# Fitting a two-helix face to DUF6841

The target is a DUF6841 domain-containing protein from Cyanophyceae.

Target sequence: MCNEIKEILNTFGAYIQAFNSLEPTKVLPFFHLPSMLITSTEVAVMEKPIEVLGVFAILMDDLKNKNFKESQIVGSLEVQQLSDNQGQVVGVAKRFDRSDAEIEHFGFTYTLRKVEDKWKIISGVLYESETLSNSKSLV

Starting binder sequence: SKKILKEFIKAAKENGASPQGALFKFVEILKEAEKAGLSSFSDEEIQKAAEIVIRLYNGDEDVDLSDIPDEQLDKVLKAFLKGKK

Folding the sequences together gives this model.
């Protein structure tokens, strides 16, 4: 595993831990500005720190209302260095409540860009992992 | 500035907002004020103010407001709280 792949993995792991705190200020440092989060229902463009704070405040408020405990990675991550300063992480996550019941199950694709020797998330795409599984059975 | 932040937080708690919900509302107020030309906060000032909002919400009053533009913040939050009433 090359040094940059290890750094990308460490950054993503630290981001997951910061997200689990439900503190928007703790996730802010992980983001490239500008950056983008994409779900099936919304596209959030974040050009300034205040926009990152707002996006994560409402997302985390929703999770708090669902009694969120943590996110866990399901299985392994696919990590690639695409260039000297571009990387990608693909995987599946589950979110659990404090009774250890599953709240959400989703696939993700994160792209990262290295800025001033730090890997930053420049885009995140969240999607239904079951949709990909169902399509796979047809090919 | 600490006093006006505590009034904002009290109002948010009375409306049943979580700490994250209170922070969201705070961020929306700052965004609207900047859009209206009433304030201009640096990225560092916004991040520090957001951290202070969460700490005050959780009852931690040992906060340092020295880096926050006191007059701008007071003006913006007072306008919001007046309009709420």

Every structure and every outcome below was computed rather than measured: a structure prediction model's confidence in the interface stood in for the effect of each sequence change.

## Binder helices 2 and 3 around the target's Ile50

The first design combined three swaps: Q20R and K31M on helix 2, and I46V on helix 3. It ranked far worse than the starting design, which therefore remained the base. In the start, the binder's Gln20 hydrogen-bonded to the backbone of the target's Leu22 and lay against Met60 and Asp61, while Lys31 and Ile46 both rested on the target's Ile50. The new complex was not predicted reliably enough to read its contacts, so the loss cannot be pinned on any one swap.

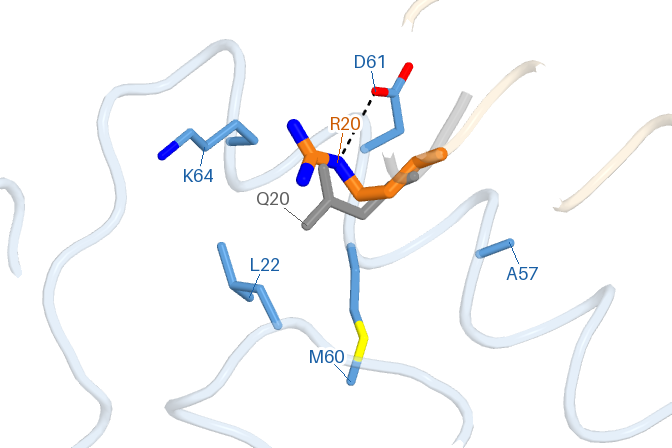
Close-up of Q20R near the target's Leu22, Met60 and Asp61, with the old side chain in gray, the new one in orange and target residues in blue. In every panel, a dashed line is a polar contact in that particular model; the description keeps to bonds found in a majority of the models.

Next came V27L on helix 2 with I46R on helix 3. Predicted binding was far weaker than in the best design so far, still the start. Both original residues sat against the target's Ile50, and the new arrangement was too uncertain to interpret. A charged Arg46 probably suits greasy Ile50 poorly, though V27L changed at the same time.

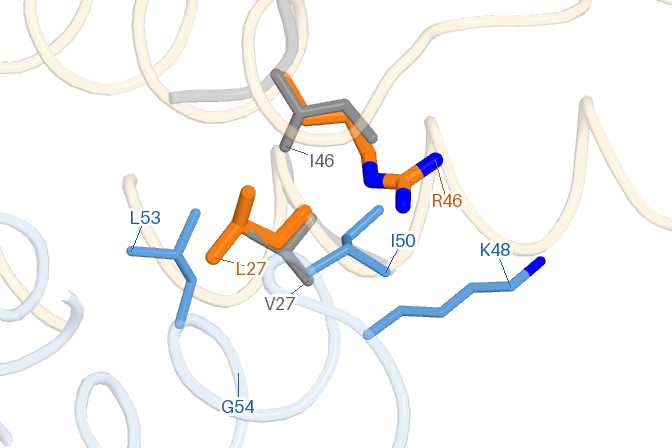
Close-up of V27L and I46R, laid onto the earlier design's pose, near the target's Ile50 and Leu53.

The following design carried G21S and E34S on helix 2 and D43K on helix 3. It scored far below the start, and none of the three was kept. Gly21 had only grazed the target's Asp61, and Glu34 its Lys48; Asp43 had lain against Pro49. No dependable new contacts emerged. Losing Glu34's negative charge near Lys48 may have hurt, but the set cannot be untangled.

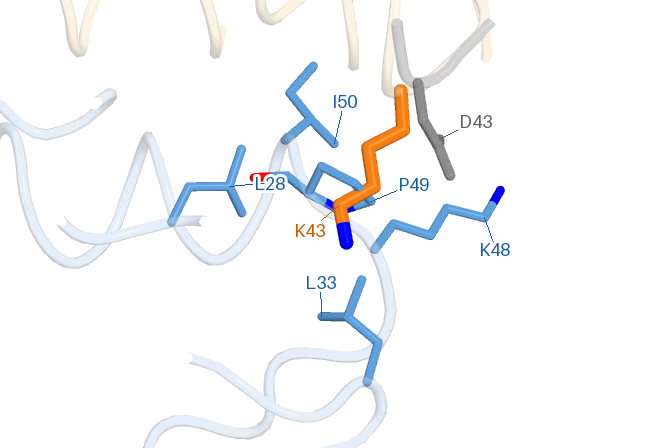
Close-up of D43K, laid onto the earlier design's pose, near the target's Lys48 and Pro49.

V27Y and D43I were then tried together. Predicted affinity fell far below that of the start, which stayed in place. Val27 had covered the target's Ile50 and Asp43 its Pro49, but the model gave no trustworthy replacement for either contact. Tyr is much larger than Val, so crowding at position 27 is a reasonable guess, no more.

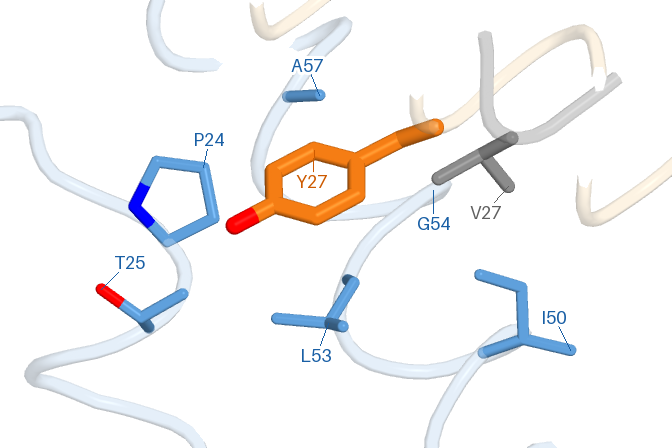
Close-up of V27Y near the target's Ile50, Leu53 and Gly54.

## Phe24 and its neighbors

Another design joined Q20Y and L30Y on helix 2 to D43E on helix 3. It ranked far worse than the best design so far, even though its interface could be read. Tyr20 kept the hydrogen bond to the backbone of the target's Leu22 and spread onto Pro24, Ala57 and Lys64 as well as Met60 and Asp61. Tyr30 settled on Ile50, which Leu30 had only brushed, and Glu43 stayed on Pro49 as Asp43 had. Val27 gained Gly54, while Phe24 lost Ala57. The contacts, richer overall, do not explain so large a drop.

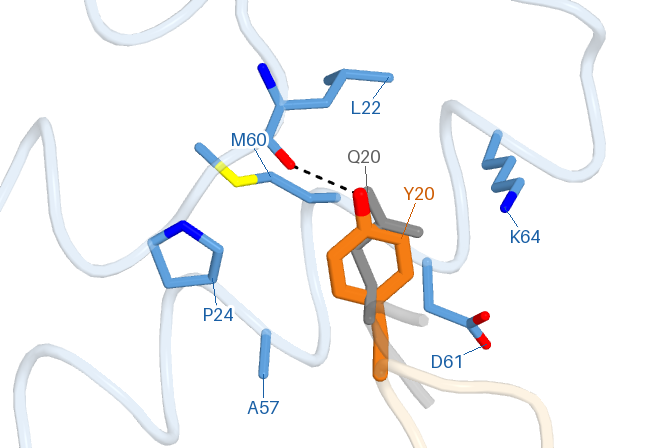
Close-up of Q20Y near the target's Leu22, Pro24, Met60 and Lys64.

F24A on helix 2 was paired with A50G on helix 3. This design scored below the start, and both swaps were dropped. Phe24 had covered the target's Gly54, Ala57 and Ile58; Ala24 reached only Ala57. Ala50 had lightly touched Thr25 and Leu53, and Gly50 kept just the Thr25 touch. New contacts from Val27 to Gly54 and from Leu30 to Ile50 did not compensate. The likeliest reason is the loss of Phe24's broad hydrophobic surface.

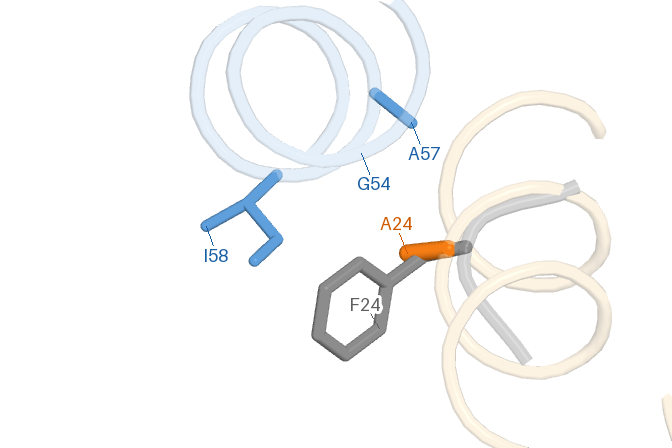
Close-up of F24A near the target's Gly54, Ala57 and Ile58.

Phe24 changed again in the next design, as F24M, alongside S18K in the loop before helix 2. Predicted binding was far weaker than the start's. Ser18 had hydrogen-bonded to the target's Asp61, and Phe24 had made the contacts just described; neither new side chain was placed dependably. Met is hydrophobic but lacks an aromatic ring, which may matter here. Lys18 would not obviously clash in charge with Asp61, so its part is unclear.

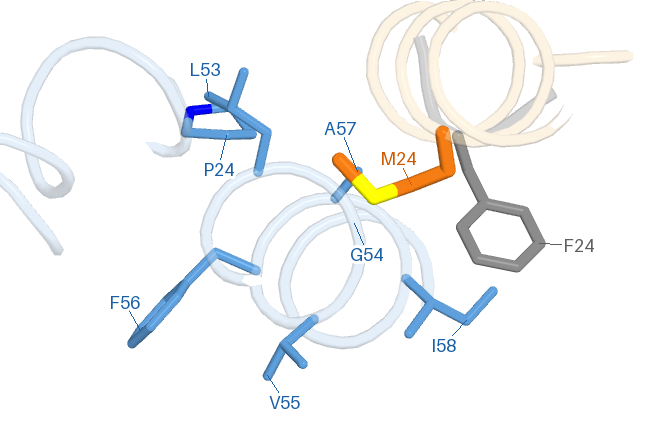
Close-up of F24M, laid onto the earlier design's pose, near the target's Gly54, Ala57 and Ile58.

G21R, V27L and A50Q formed the next set. It ranked far worse than the start, so all three were discarded. In the parent, Gly21 skimmed the target's Asp61, Val27 covered Ile50, and Ala50 sat lightly by Thr25 and Leu53. The new pose was again too doubtful to read. Gln50, bulkier and more polar than Ala, may fit badly beside Leu53, but that is only one of three candidates.

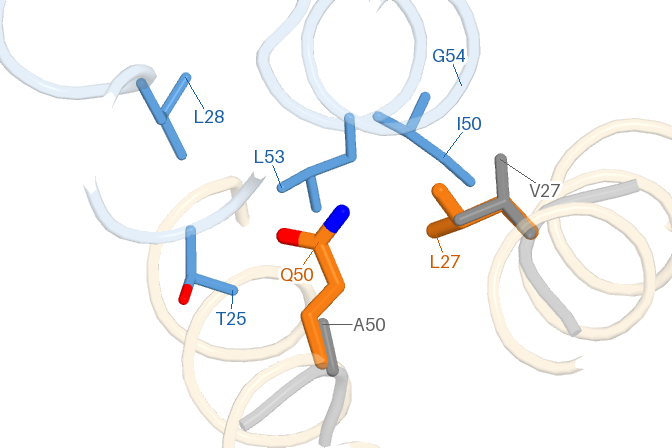
Close-up of V27L and A50Q, laid onto the earlier design's pose, near the target's Thr25, Ile50 and Leu53.

## Helix 3 beside the target's Thr25

The next design brought together G21N, L30Y and Q47L. It came out worse than the best design so far, still the start. Asn21 hydrogen-bonded to the target's Asp61, Tyr30 covered Ile50, and Leu47 extended from Leu28, where Gln47 had been, to Pro49 and Leu53. Each position gained contact, so the contacts do not account for the decline.

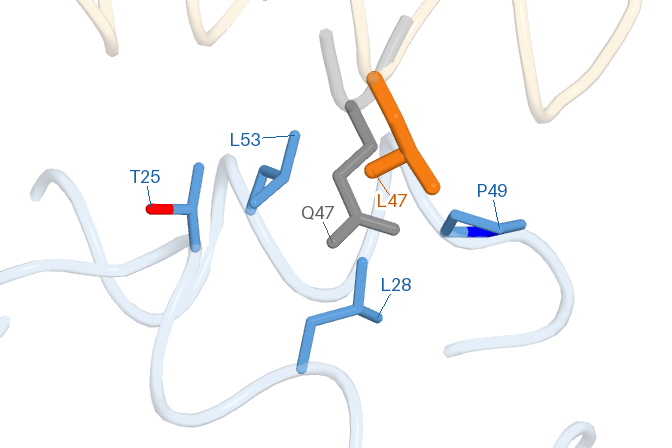
Close-up of Q47L near the target's Leu28, Pro49 and Leu53.

L30I on helix 2 then accompanied I54E on helix 3. This design ranked far better than the start and became the new base, with both swaps carried forward. Ile54 had held no steady contact with the target. Glu54 lay against Thr25 and hydrogen-bonded to it, including to its backbone, despite sitting near the like-charged Glu23. Ile30 now rested firmly on Ile50, while Leu23 let go of Ala57. A polar side chain able to bond with Thr25 plausibly helped, but L30I may share the credit.

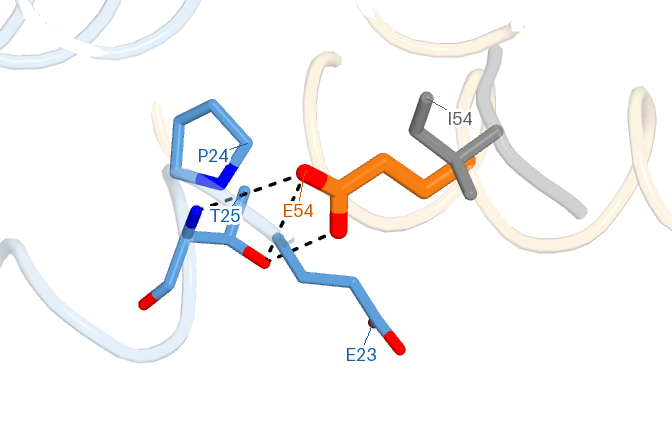
Close-up of I54E near the target's Glu23, Pro24 and Thr25.

On that new base, F24Y, I46L and E54R were tried together. Predicted affinity fell far below the best design so far. Tyr24 kept the target's Gly54 and Ile58 but lost Ala57; Leu46 still covered Ile50. Arg54 formed a salt bridge with Glu23 but gave up Glu54's bonds to Thr25, and Glu51 left Thr25 too, while Leu23 regained Ala57. The salt bridge apparently did not repay what was lost around Thr25, though the other swaps may also have cost something.

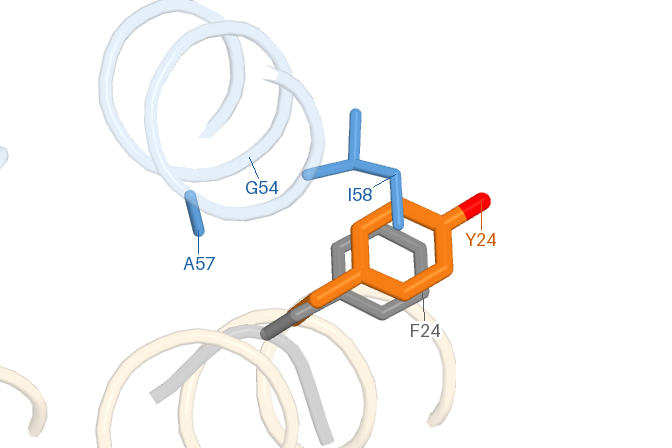
Close-up of F24Y near the target's Gly54, Ala57 and Ile58.

Q20R returned, this time with D43A. The pair scored far below the best design so far and was not kept. Gln20's hydrogen bond to the backbone of the target's Leu22 and Asp43's contact with Pro49 had no dependable successors. Arg20 had now appeared in two poorly ranked designs with different partners, which casts doubt on it without proving it at fault.

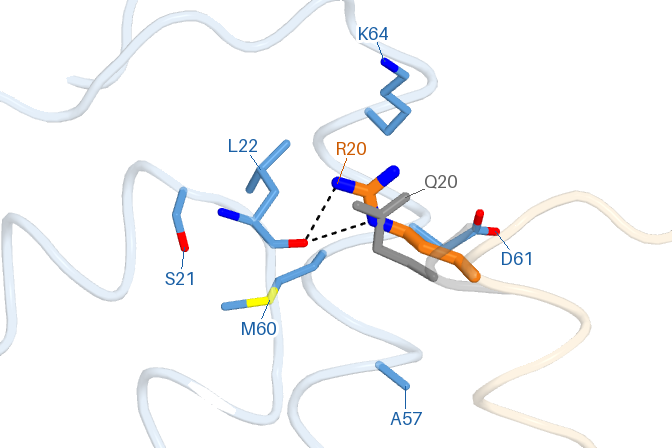
Close-up of Q20R near the target's Leu22, Met60 and Asp61.

I46V and E54R followed as a pair. Predicted binding was again far weaker than in the best design so far. Val46 stayed on the target's Ile50. Arg54 again made a salt bridge with Glu23 in place of the Thr25 bonds, Glu51 again lost Thr25, and Leu23 picked up Ala57. The repeat supports the inference that bonding to Thr25 is worth more here than pairing with Glu23.

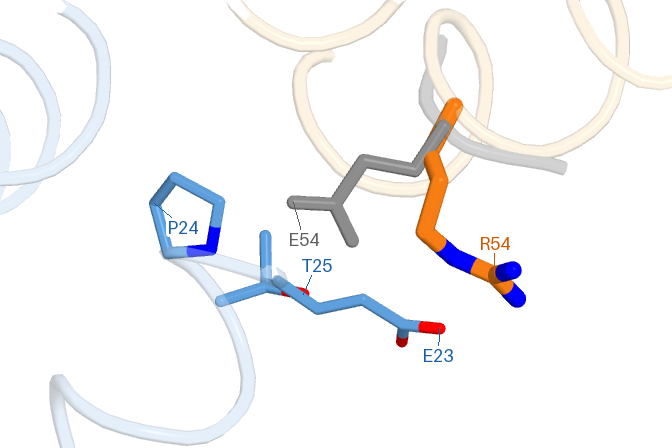
Close-up of E54R near the target's Glu23, Pro24 and Thr25.

## The helix 2 stripe from position 20 to 31

V27A, I30R and D43E were combined next. The design ranked far worse than the one it was built on. Val27 and Ile30 had both covered the target's Ile50, and Asp43 its Pro49; no reliable contacts replaced them. A shorter Ala27 and a charged Arg30 would both be expected to serve hydrophobic Ile50 poorly.

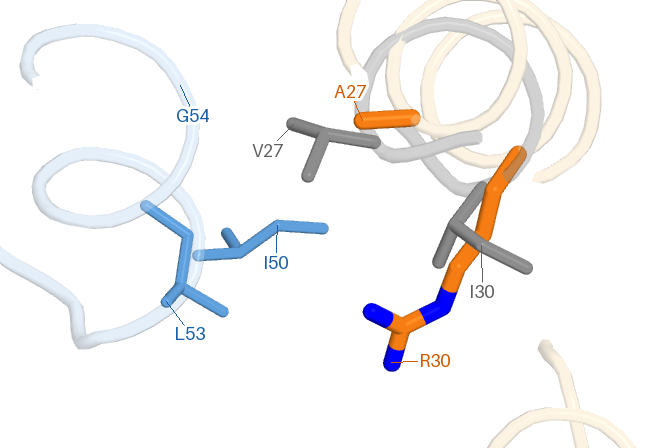
Close-up of V27A and I30R, laid onto the earlier design's pose, near the target's Ile50, Leu53 and Gly54.

G21M, V27L and Q47I went in together. This design scored above the best design so far, and all three swaps were carried forward. Met21 lay against the target's Asp61, which Gly21 had merely grazed. Leu27 held Ile50 and added Leu53; Ile47 held Leu28 and added Pro49. Gln20 also reached Ala57. Larger hydrophobic side chains probably covered the surface better, although V27L had sat in two losing sets, so its value may depend on its company.

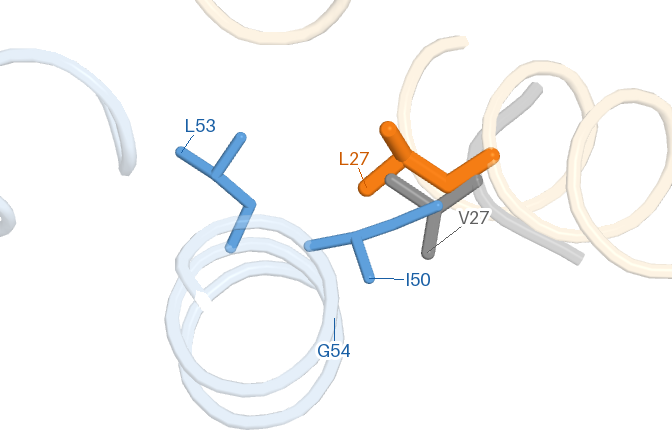
Close-up of V27L near the target's Ile50, Leu53 and Gly54.

Q20W and K31M were then added to that design. It ranked worse, and both were dropped. Trp20 kept the hydrogen bond to the backbone of the target's Leu22 and spread onto Leu22, Pro24 and Lys64, while Met31 stayed on Ile50. Met21 gained Ile58, but Phe24 lost Ala57 and Glu54 moved off Glu23. A large aromatic at position 20 may disturb Phe24, which also lost Ala57 beside Tyr20.

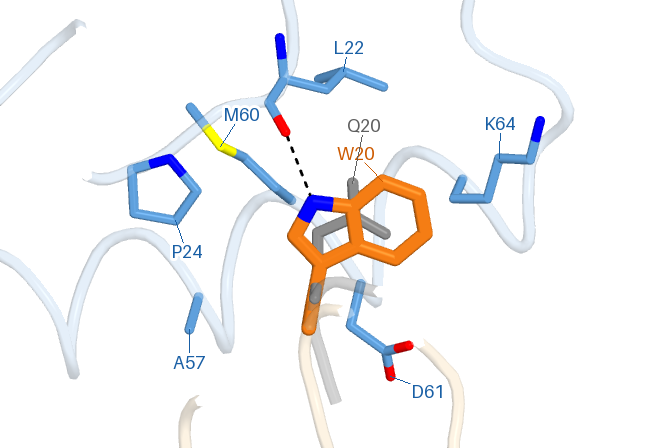
Close-up of Q20W near the target's Leu22, Pro24, Met60 and Lys64.

The best design overall was therefore the one carrying G21M, V27L, L30I, Q47I and I54E, predicted to bind far better than the start.

Final binder sequence: SKKILKEFIKAAKENGASPQMALFKFLEIIKEAEKAGLSSFSDEEIIKAAEIVERLYNGDEDVDLSDIPDEQLDKVLKAFLKGKK

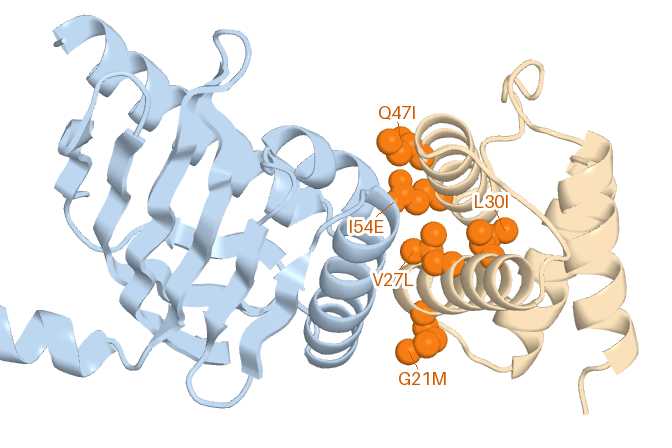
The whole final complex, with the target in pale blue, the binder in pale orange and the side chains that differ from the start as orange spheres.

## What this target wants from a binder

The predictions favor a hydrophobic stripe on binder helix 2, with Leu27 and Ile30 against the target's Ile50 and Phe24 over Gly54, Ala57 and Ile58. Ala, Met and Tyr at position 24 all appeared in weaker designs. On helix 3, Ile46 also serves Ile50, and Val, Leu and Arg there never accompanied a gain. Ile47 suits Leu28 and Pro49; Leu47 did not help in its one set.

At the edges, polar side chains do the work. Ser18 bonds to Asp61, Gln20 to the backbone of Leu22, and Glu54 to Thr25. The predictions disfavor Arg at 54, and larger or charged replacements for Gln20 never paid off. Asp43, beside Pro49, is best left alone: Lys, Ile, Glu and Ala all came in losing sets.

Two cautions remain. Swaps were always made in groups, so no single residue's contribution is settled. And more contact did not always mean stronger predicted binding, so added bulk should be judged by whether its neighbors keep their places.